# Minibinder variants against GTP-dependent dephospho-CoA kinase

Target, GTP-dependent dephospho-CoA kinase: MDRLPLELPSSLRQEFKSPFGPVYTDVTQFLTDAGRPIIAVGDIVTYHLQTVDYTPAVAVIDGQTKRESVDETVKAALSKHNKRIDVENQPGTISIALLEALQTAVETPESVMIVVDGEEDLATLPAVLVARPGGTVVYGQPDQGMVRIAVTPETKITMSRLLKRMDGDAAAAFDRLGVDRSGDKK

Starting binder: ETKAEFYFRMYRKNMRRFFRAGRRYDEVKAENPPDAAKRMKWLAVTMEYYFPVAMKFYAQYLKALQ

Predicted complex (target, then binder):
């Protein structure tokens, strides 16, 4: 049955304690090492990139800060993207809207900001799956730095395995991303 | 939850994150690892993000009480 959104079981939480790649505290060195395009997941890494005047191709950010805040300074620091997509994504889930937004964003030539009502941190998994080989997904490791995930067949396989271990219909999720089980474009 | 309760919760959330980054900054300074300066800079920039966000939510909380 088509059970979406996907839900993160407690048994899978341990896989997210360790970073999925090297951790950077030097944003310039990260940018030197990172292949393009870059998908940034989380407000903090997006903000850090902004401090060195870099706009990632896709940024996935917390909409609660944006929706309810009127602080123009914070908005300006986070919002240099050409397009915005608003989605809902309940905590501990990967929603249909998030999957479709990621698929749309990676095919959009302009920079895209995906504004998430709920939690955005699980977006890292489908982001690696949908991303172009040779690109990068970056996310924050709280109080440690920013984690660089090189988008390769190996990292796509890792994320595919994690996605399949979530509760729900992983096959439907791959379909909404427009990729097969290996993260290859359909 | 009411608007006031939401704004106060968001204020507290961002303040907790600000102070957590600050405590980590102080710990890195005391430990003085080889990359201390880079880690402290990253943490300071992270604090620069959280504090103004928290203050904006606190201002919205006060407005919602009126």
């Amino acid at each position: 049955m088509d059970r979406l959104p996907l839900e993160l079981p407690s048994s899978l939480r341990q896989e997210f304690k360790s970073p999925f790649g090297p951790v950077y505290t030097d944003v310039t060195q990260f940018l030197t090492d990172a292949g393009r395009p870059i998908i940034a997941v989380g407000d903090i890494v997006t903000y850090h990139l902004q401090t060195v005047d870099y706009t990632p191709a896709v940024a996935v950010i917390d909409g609660q800060t944006k929706r309810e805040s009127v602080d123009e300074t914070v908005k300006a620091a986070l919002s240099k993207h050409n397009k915005r997509i608003d989605v809902e994504n309940q905590p501990g889930t990967i929603s249909i809207a998030l999957l479709e937004a990621l698929q749309t964003a990676v095919e959009t030539p302009e920079s895209v900001m995906i504004v998430v009502d709920g939690e955005e941190d699980l977006a890292t998994l489908p982001a690696v799956l949908v991303a172009r080989p040779g690109g990068t997904v970056v996310y924050g490791q709280p109080d440690q730095g920013m984690v660089r995930i090189a988008v390769t067949p190996e990292t796509k396989i890792t994320m595919s395995r994690l996605l399949k271990r979530m509760d729900g219909d992983a096959a439907a999720a791959f379909d909404r991303l427009g990729v097969d089980r290996s993260g290859d474009k359909k | 939850e009411t608007k006031a309760e939401f704004y106060f919760r968001m204020y507290r959330k961002n303040m907790r994150r600000f102070f957590r980054a600050g405590r980590r900054y102080d710990e890195v300074k005391a430990e003085n690892p080889p990359d201390a300066a880079k880690r402290m800079k990253w943490l300071a920039v992270t604090m620069e993000y959280y504090f103004p966000v928290a203050m904006k939510f606190y201002a919205q909380y006060l407005k919602a009480l009126q």

All structures and binding outcomes described here were computed by a prediction model, and none was measured.

1. For the K38S mutant, binding was expected to be stronger than that of the starting design. On the binder's second helix, K38 had lain against target D26 and formed a salt bridge with it. Serine instead hydrogen-bonded to T25 in the same target loop, suggesting that a short polar side chain suited this spot better than a long charged one. This mutant became the reference, the best design so far and the basis for further substitutions.

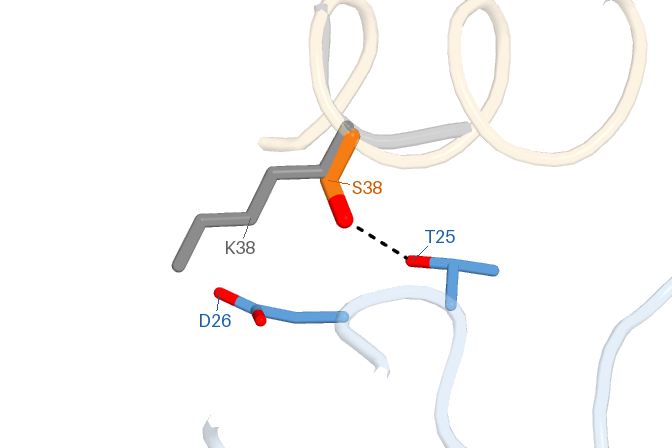
K38S beside target T25 and D26, with the old side chain in gray, the new one in orange and target residues in blue. The close-ups each come from a single predicted structure, whose polar contacts are dashed; some don't hold up in repeat predictions, and the text doesn't count them.

2. With S38T, the binder was predicted to hold the target less firmly than the reference did. Threonine kept the hydrogen bond to target T25, so the contacts did not explain the loss, though its extra methyl group may have been awkward to accommodate. S38 stayed.

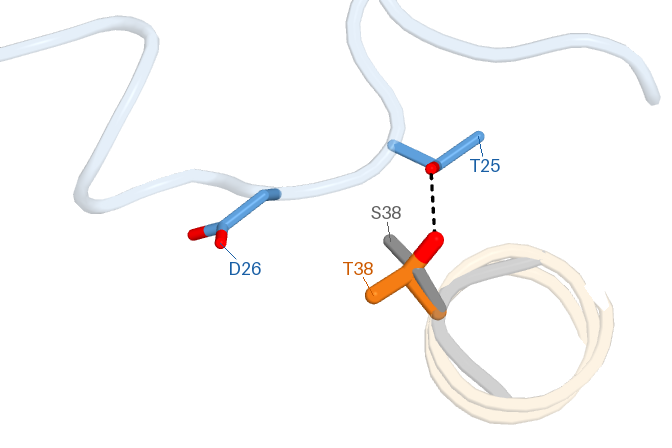
S38T beside target T25 and D26.

3. With Y49K introduced, the binder's predicted affinity fell. Y49, on the second helix, had hydrogen-bonded to target D43 while resting against D43, I44 and Y47 of a target helix. Lysine still touched I44 and Y47 and formed salt bridges with target D43 and D71. Elsewhere, the binder gained contacts with target V70 and D71, but its W42 lost touch with target I44. The new charge pairs apparently could not make up for the ring and its hydroxyl, and Y49 was retained.

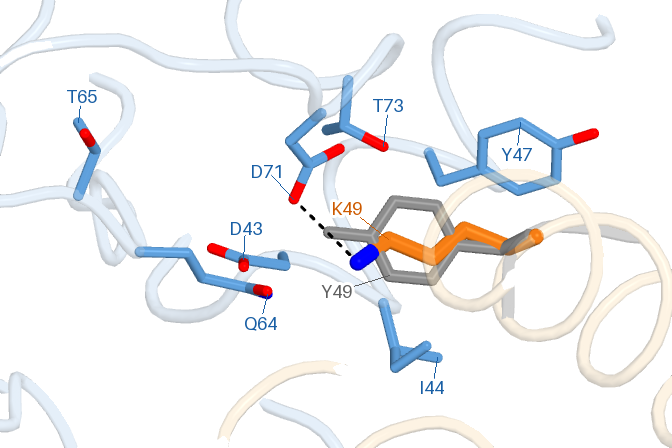
Y49K among target D43, I44, Y47 and D71.

4. For the R39L mutant, expected binding was on par with the reference's. R39, on the second helix, had only grazed target T25, whereas leucine settled against both T25 and Q144. Adding nonpolar contact with these polar loop residues brought no evident benefit, and the substitution was not kept.

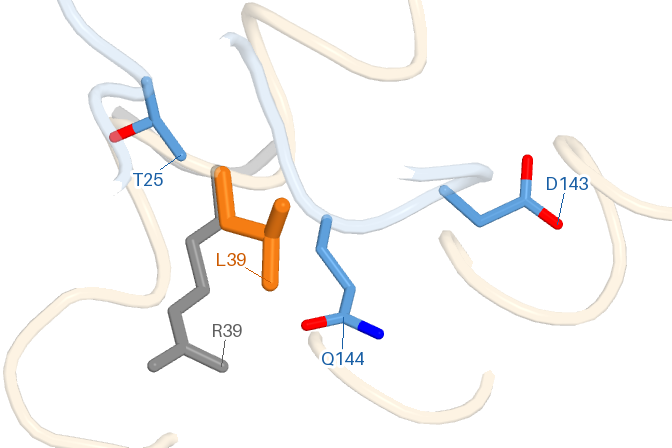
R39L near target T25, D143 and Q144.

5. With S38N, the modelled binder held the target less firmly. Asparagine lost serine's hydrogen bond to target T25 and scarcely met that residue. Polarity alone therefore seemed insufficient here, with the side chain's length and shape probably mattering too. The reference was unchanged.

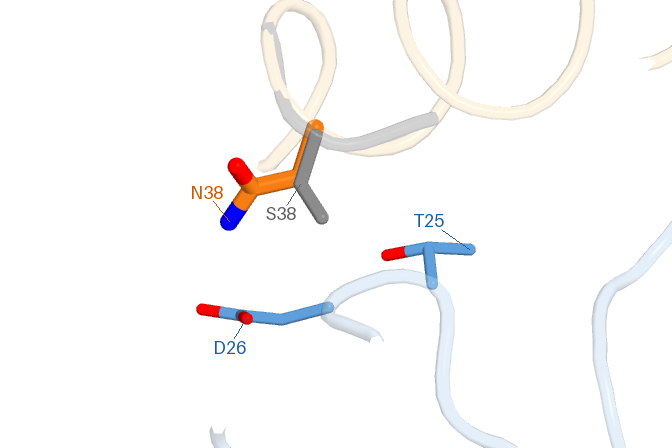
S38N beside target T25 and D26.

6. With S38F and T46V introduced together, computed affinity fell sharply. Phenylalanine traded the hydrogen bond to target T25 for packing along V23, Y24 and T25. Valine, further along the second helix, still touched target I44 but lacked the hydroxyl that had bonded to target H48. The binder also shifted on the target, and its salt bridge to target D143 passed from R20 to R24. Either substitution could have driven the loss, and neither was kept.

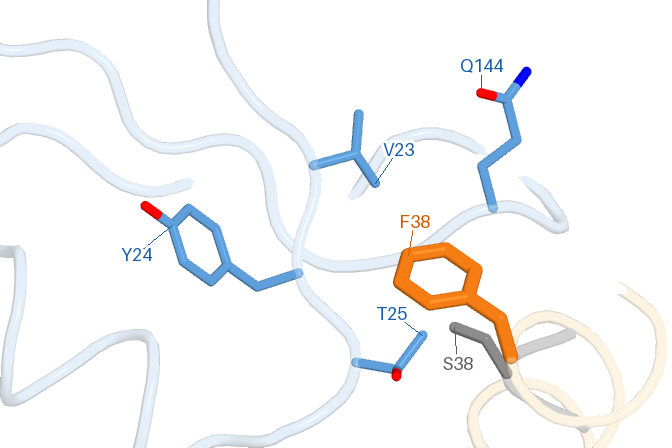
S38F near target V23, Y24 and T25, with the old binder laid onto the new pose.

7. For the Y49H mutant, binding was expected to be far weaker than the reference's. Histidine stayed against target I44 and Y47, but it hydrogen-bonded to target T73 and no longer contacted D43. The smaller ring probably could not span the same distance as tyrosine, and a new contact between binder K56 and target V70 did not compensate. Y49 stayed.

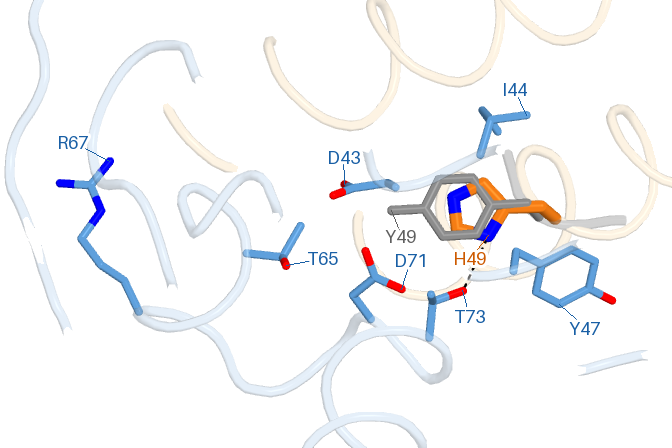
Y49H among target D43, I44, Y47 and T73.

8. With Y49I, the binder was predicted to hold the target much less firmly. Isoleucine touched target I44 and Y47 but lost all contact with D43. Binder V45 also parted from target Y47, although binder W42 gained a hydrogen bond to the backbone of target P142. A short, branched hydrophobic side chain seemed a poor replacement for tyrosine, and the mutant was set aside.

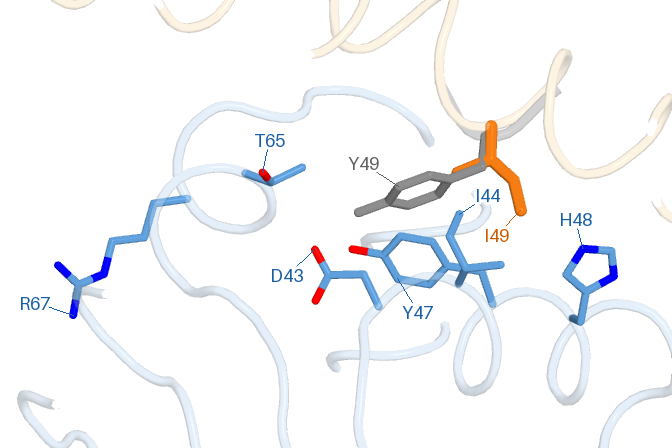
Y49I among target D43, I44, Y47 and H48.

9. With Y49L introduced, predicted affinity fell. Leucine preserved the packing against target D43, I44 and Y47 but could not hydrogen-bond to D43, which pointed to a role for the tyrosine hydroxyl. Leucine and lysine both kept some contact with D43, perhaps explaining why they cost less than histidine or isoleucine. The reference kept Y49.

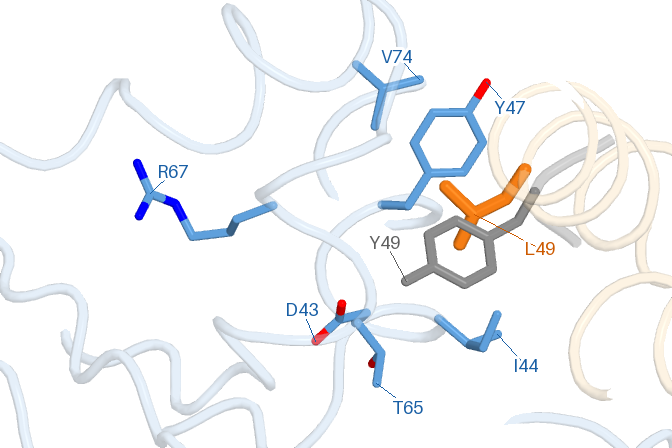
Y49L among target D43, I44 and Y47.

10. For the R24K mutant, expected binding was about equal to the reference's. On the binder's first helix, R24 had rested against target loop residue D143, while lysine only brushed D143 and Q144. Close packing by this arginine thus appeared dispensable. With no gain from the change, R24 stayed.

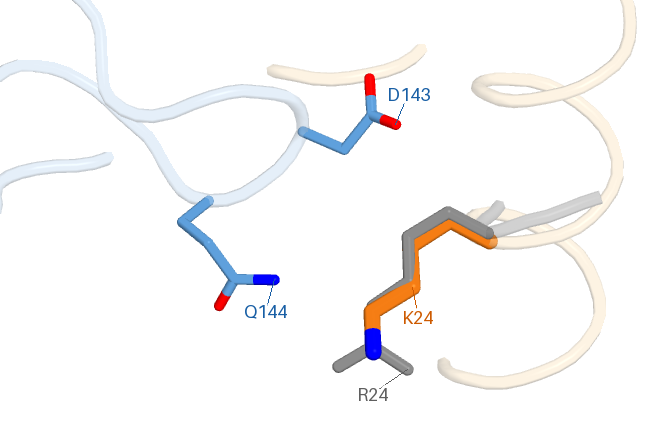
R24K beside target D143 and Q144.

11. With W42N and T46Y, the binder's predicted hold on the target was far weaker. In the reference, W42 on the second helix had touched target T25, I44, H48, G145 and M146, spanning a loop, a helix and a strand. Binder T46 had lain against I44 and hydrogen-bonded to H48. The mutant could not be placed reliably on the target, so its contacts were unknown. Removing the broad tryptophan ring, crowding the threonine's site, or both could have been responsible. Neither substitution was kept.

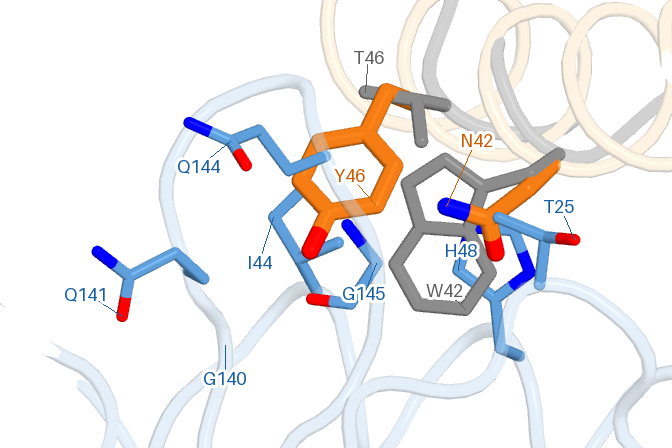
W42N and T46Y laid onto the earlier design's pose, near target T25, I44, H48 and G145.

12. With Y49V introduced, computed affinity dropped steeply. No dependable bound arrangement emerged, leaving only the old contacts to reason from. Valine is short, branched like isoleucine and has no hydroxyl, so it probably could neither reach target D43 nor cover I44 and Y47 as tyrosine had. Y49 again stayed.

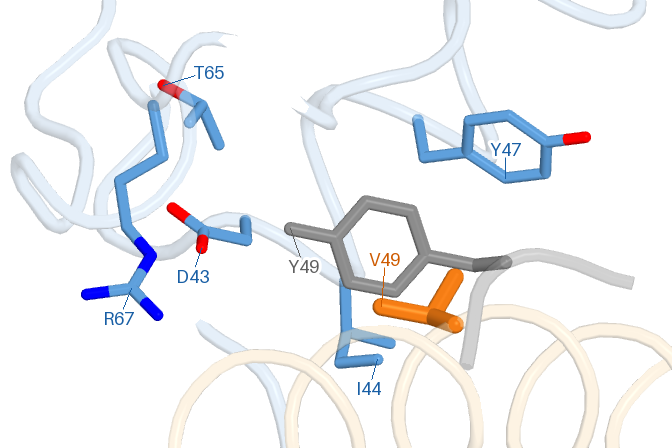
Y49V with target D43, I44 and Y47.

13. For the mutant carrying F6L and R24H, binding was expected to match the reference's roughly. Both substitutions lay on the first helix. F6 had touched target Q64, whereas leucine found no consistent partner. Histidine stayed against target D143 and added a hydrogen bond to its backbone, and binder S38 gained one to the backbone of target D26. The substitutions may have been individually neutral or may have offset each other, and neither was carried forward.

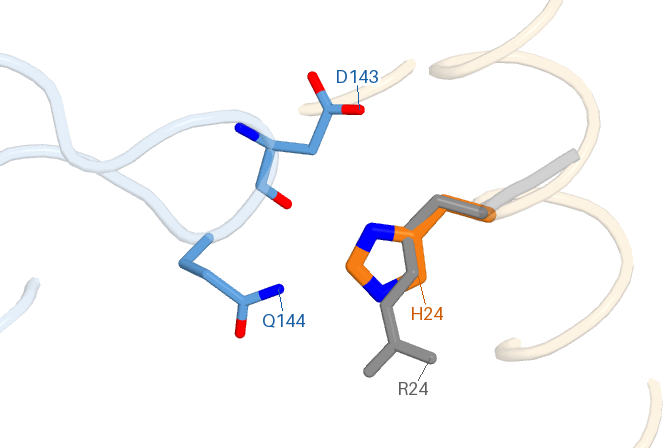
R24H beside target D143 and Q144.

14. With R39Q, the binder was predicted to hold the target more firmly. Glutamine nestled against target T25, which arginine had hardly reached, while binder F57 lost its contact with target T65. Leucine at position 39 had also packed against T25 without a gain, so that contact alone did not explain the result. A neutral polar side chain may have better suited the polar loop. This mutant, carrying S38 and Q39, became the reference.

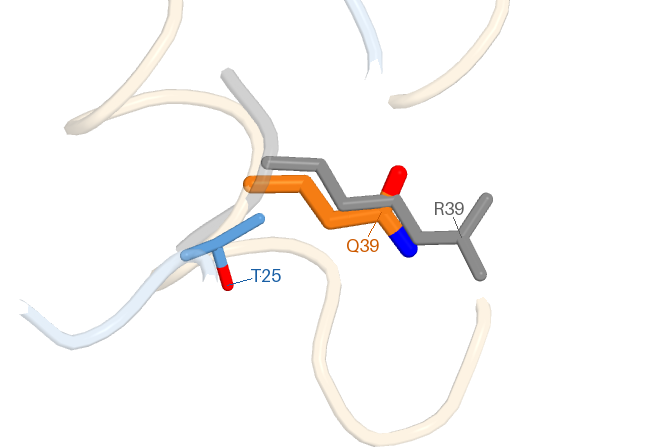
R39Q beside target T25.

15. With K3D and P52M introduced, predicted affinity rose. Near the start of the first helix, K3 had lacked a stable partner, whereas aspartate formed a salt bridge with target K66. On the second helix, P52 had only skimmed target D71, whereas methionine lay against the ring of target Y47. Binder F6 also gained contact with target T65, and binder M10 and N14 engaged target Q64 through packing and a hydrogen bond, respectively. Charge pairing, added packing and removal of a helix-disrupting proline were all plausible contributors, but neither substitution was tested alone. Both entered the reference.

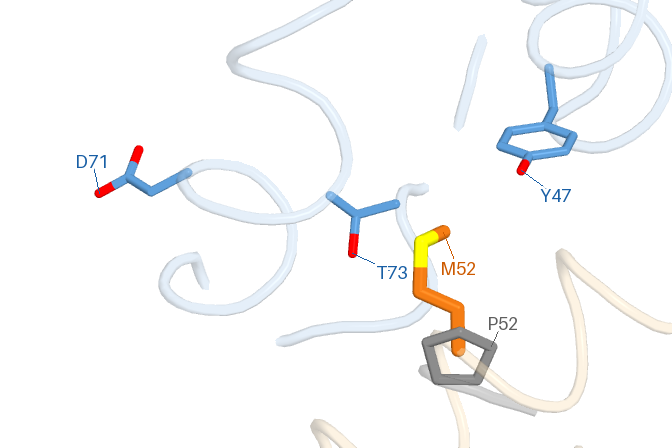
P52M near target Y47, D71 and T73.

16. For the R17Y mutant, expected binding was on par with the new reference's. R17, on the first helix, had made only glancing contact with target Q64, and tyrosine made no lasting contact with the target. The position seemed to contribute little with either residue, and R17 stayed.

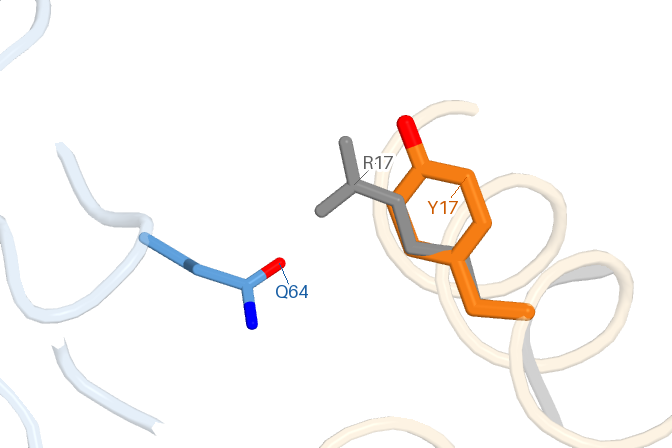
R17Y near target Q64.

The best design overall was mutant 15, which carried K3D, K38S, R39Q and P52M and was predicted to bind far more strongly than the starting design.

Final binder: ETDAEFYFRMYRKNMRRFFRAGRRYDEVKAENPPDAASQMKWLAVTMEYYFMVAMKFYAQYLKALQ

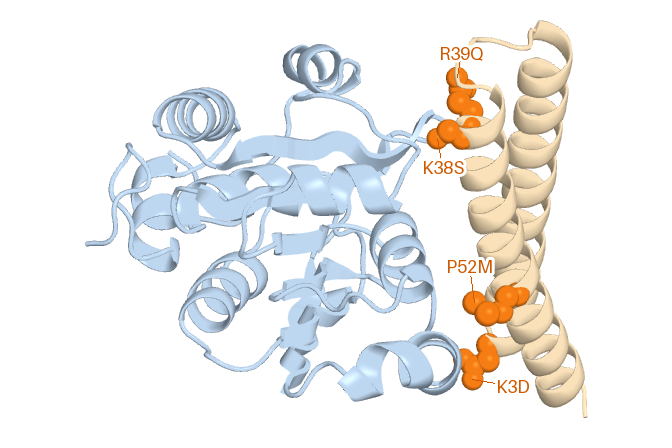
The final complex, with the target in pale blue, the binder in pale orange and side chains that differ from the start as orange spheres.

The predictions favored a binder whose second helix lay against target D43, I44, Y47 and H48. The clearest preference was for tyrosine at binder position 49, with a ring for packing and a hydroxyl that reached target D43. Lysine and leucine were worse there, and histidine, isoleucine and valine much worse. A large aromatic at 42 and a small hydroxyl-bearing residue at 46 also appeared to carry the interface, although W42 and T46 were changed only in double mutants.

Around that core, the predictions favored serine at binder position 38 over lysine, threonine or asparagine, and glutamine at 39 over arginine or leucine, both facing target T25. They also favored the combination of aspartate at 3, opposite target K66, and methionine in place of proline at 52, against target Y47. Binder R20 paired with target D143 but was never varied, while positions 17 and 24 tolerated the substitutions tried. The main changes to avoid were replacing Y49, enlarging S38, and making paired substitutions that removed W42 or T46.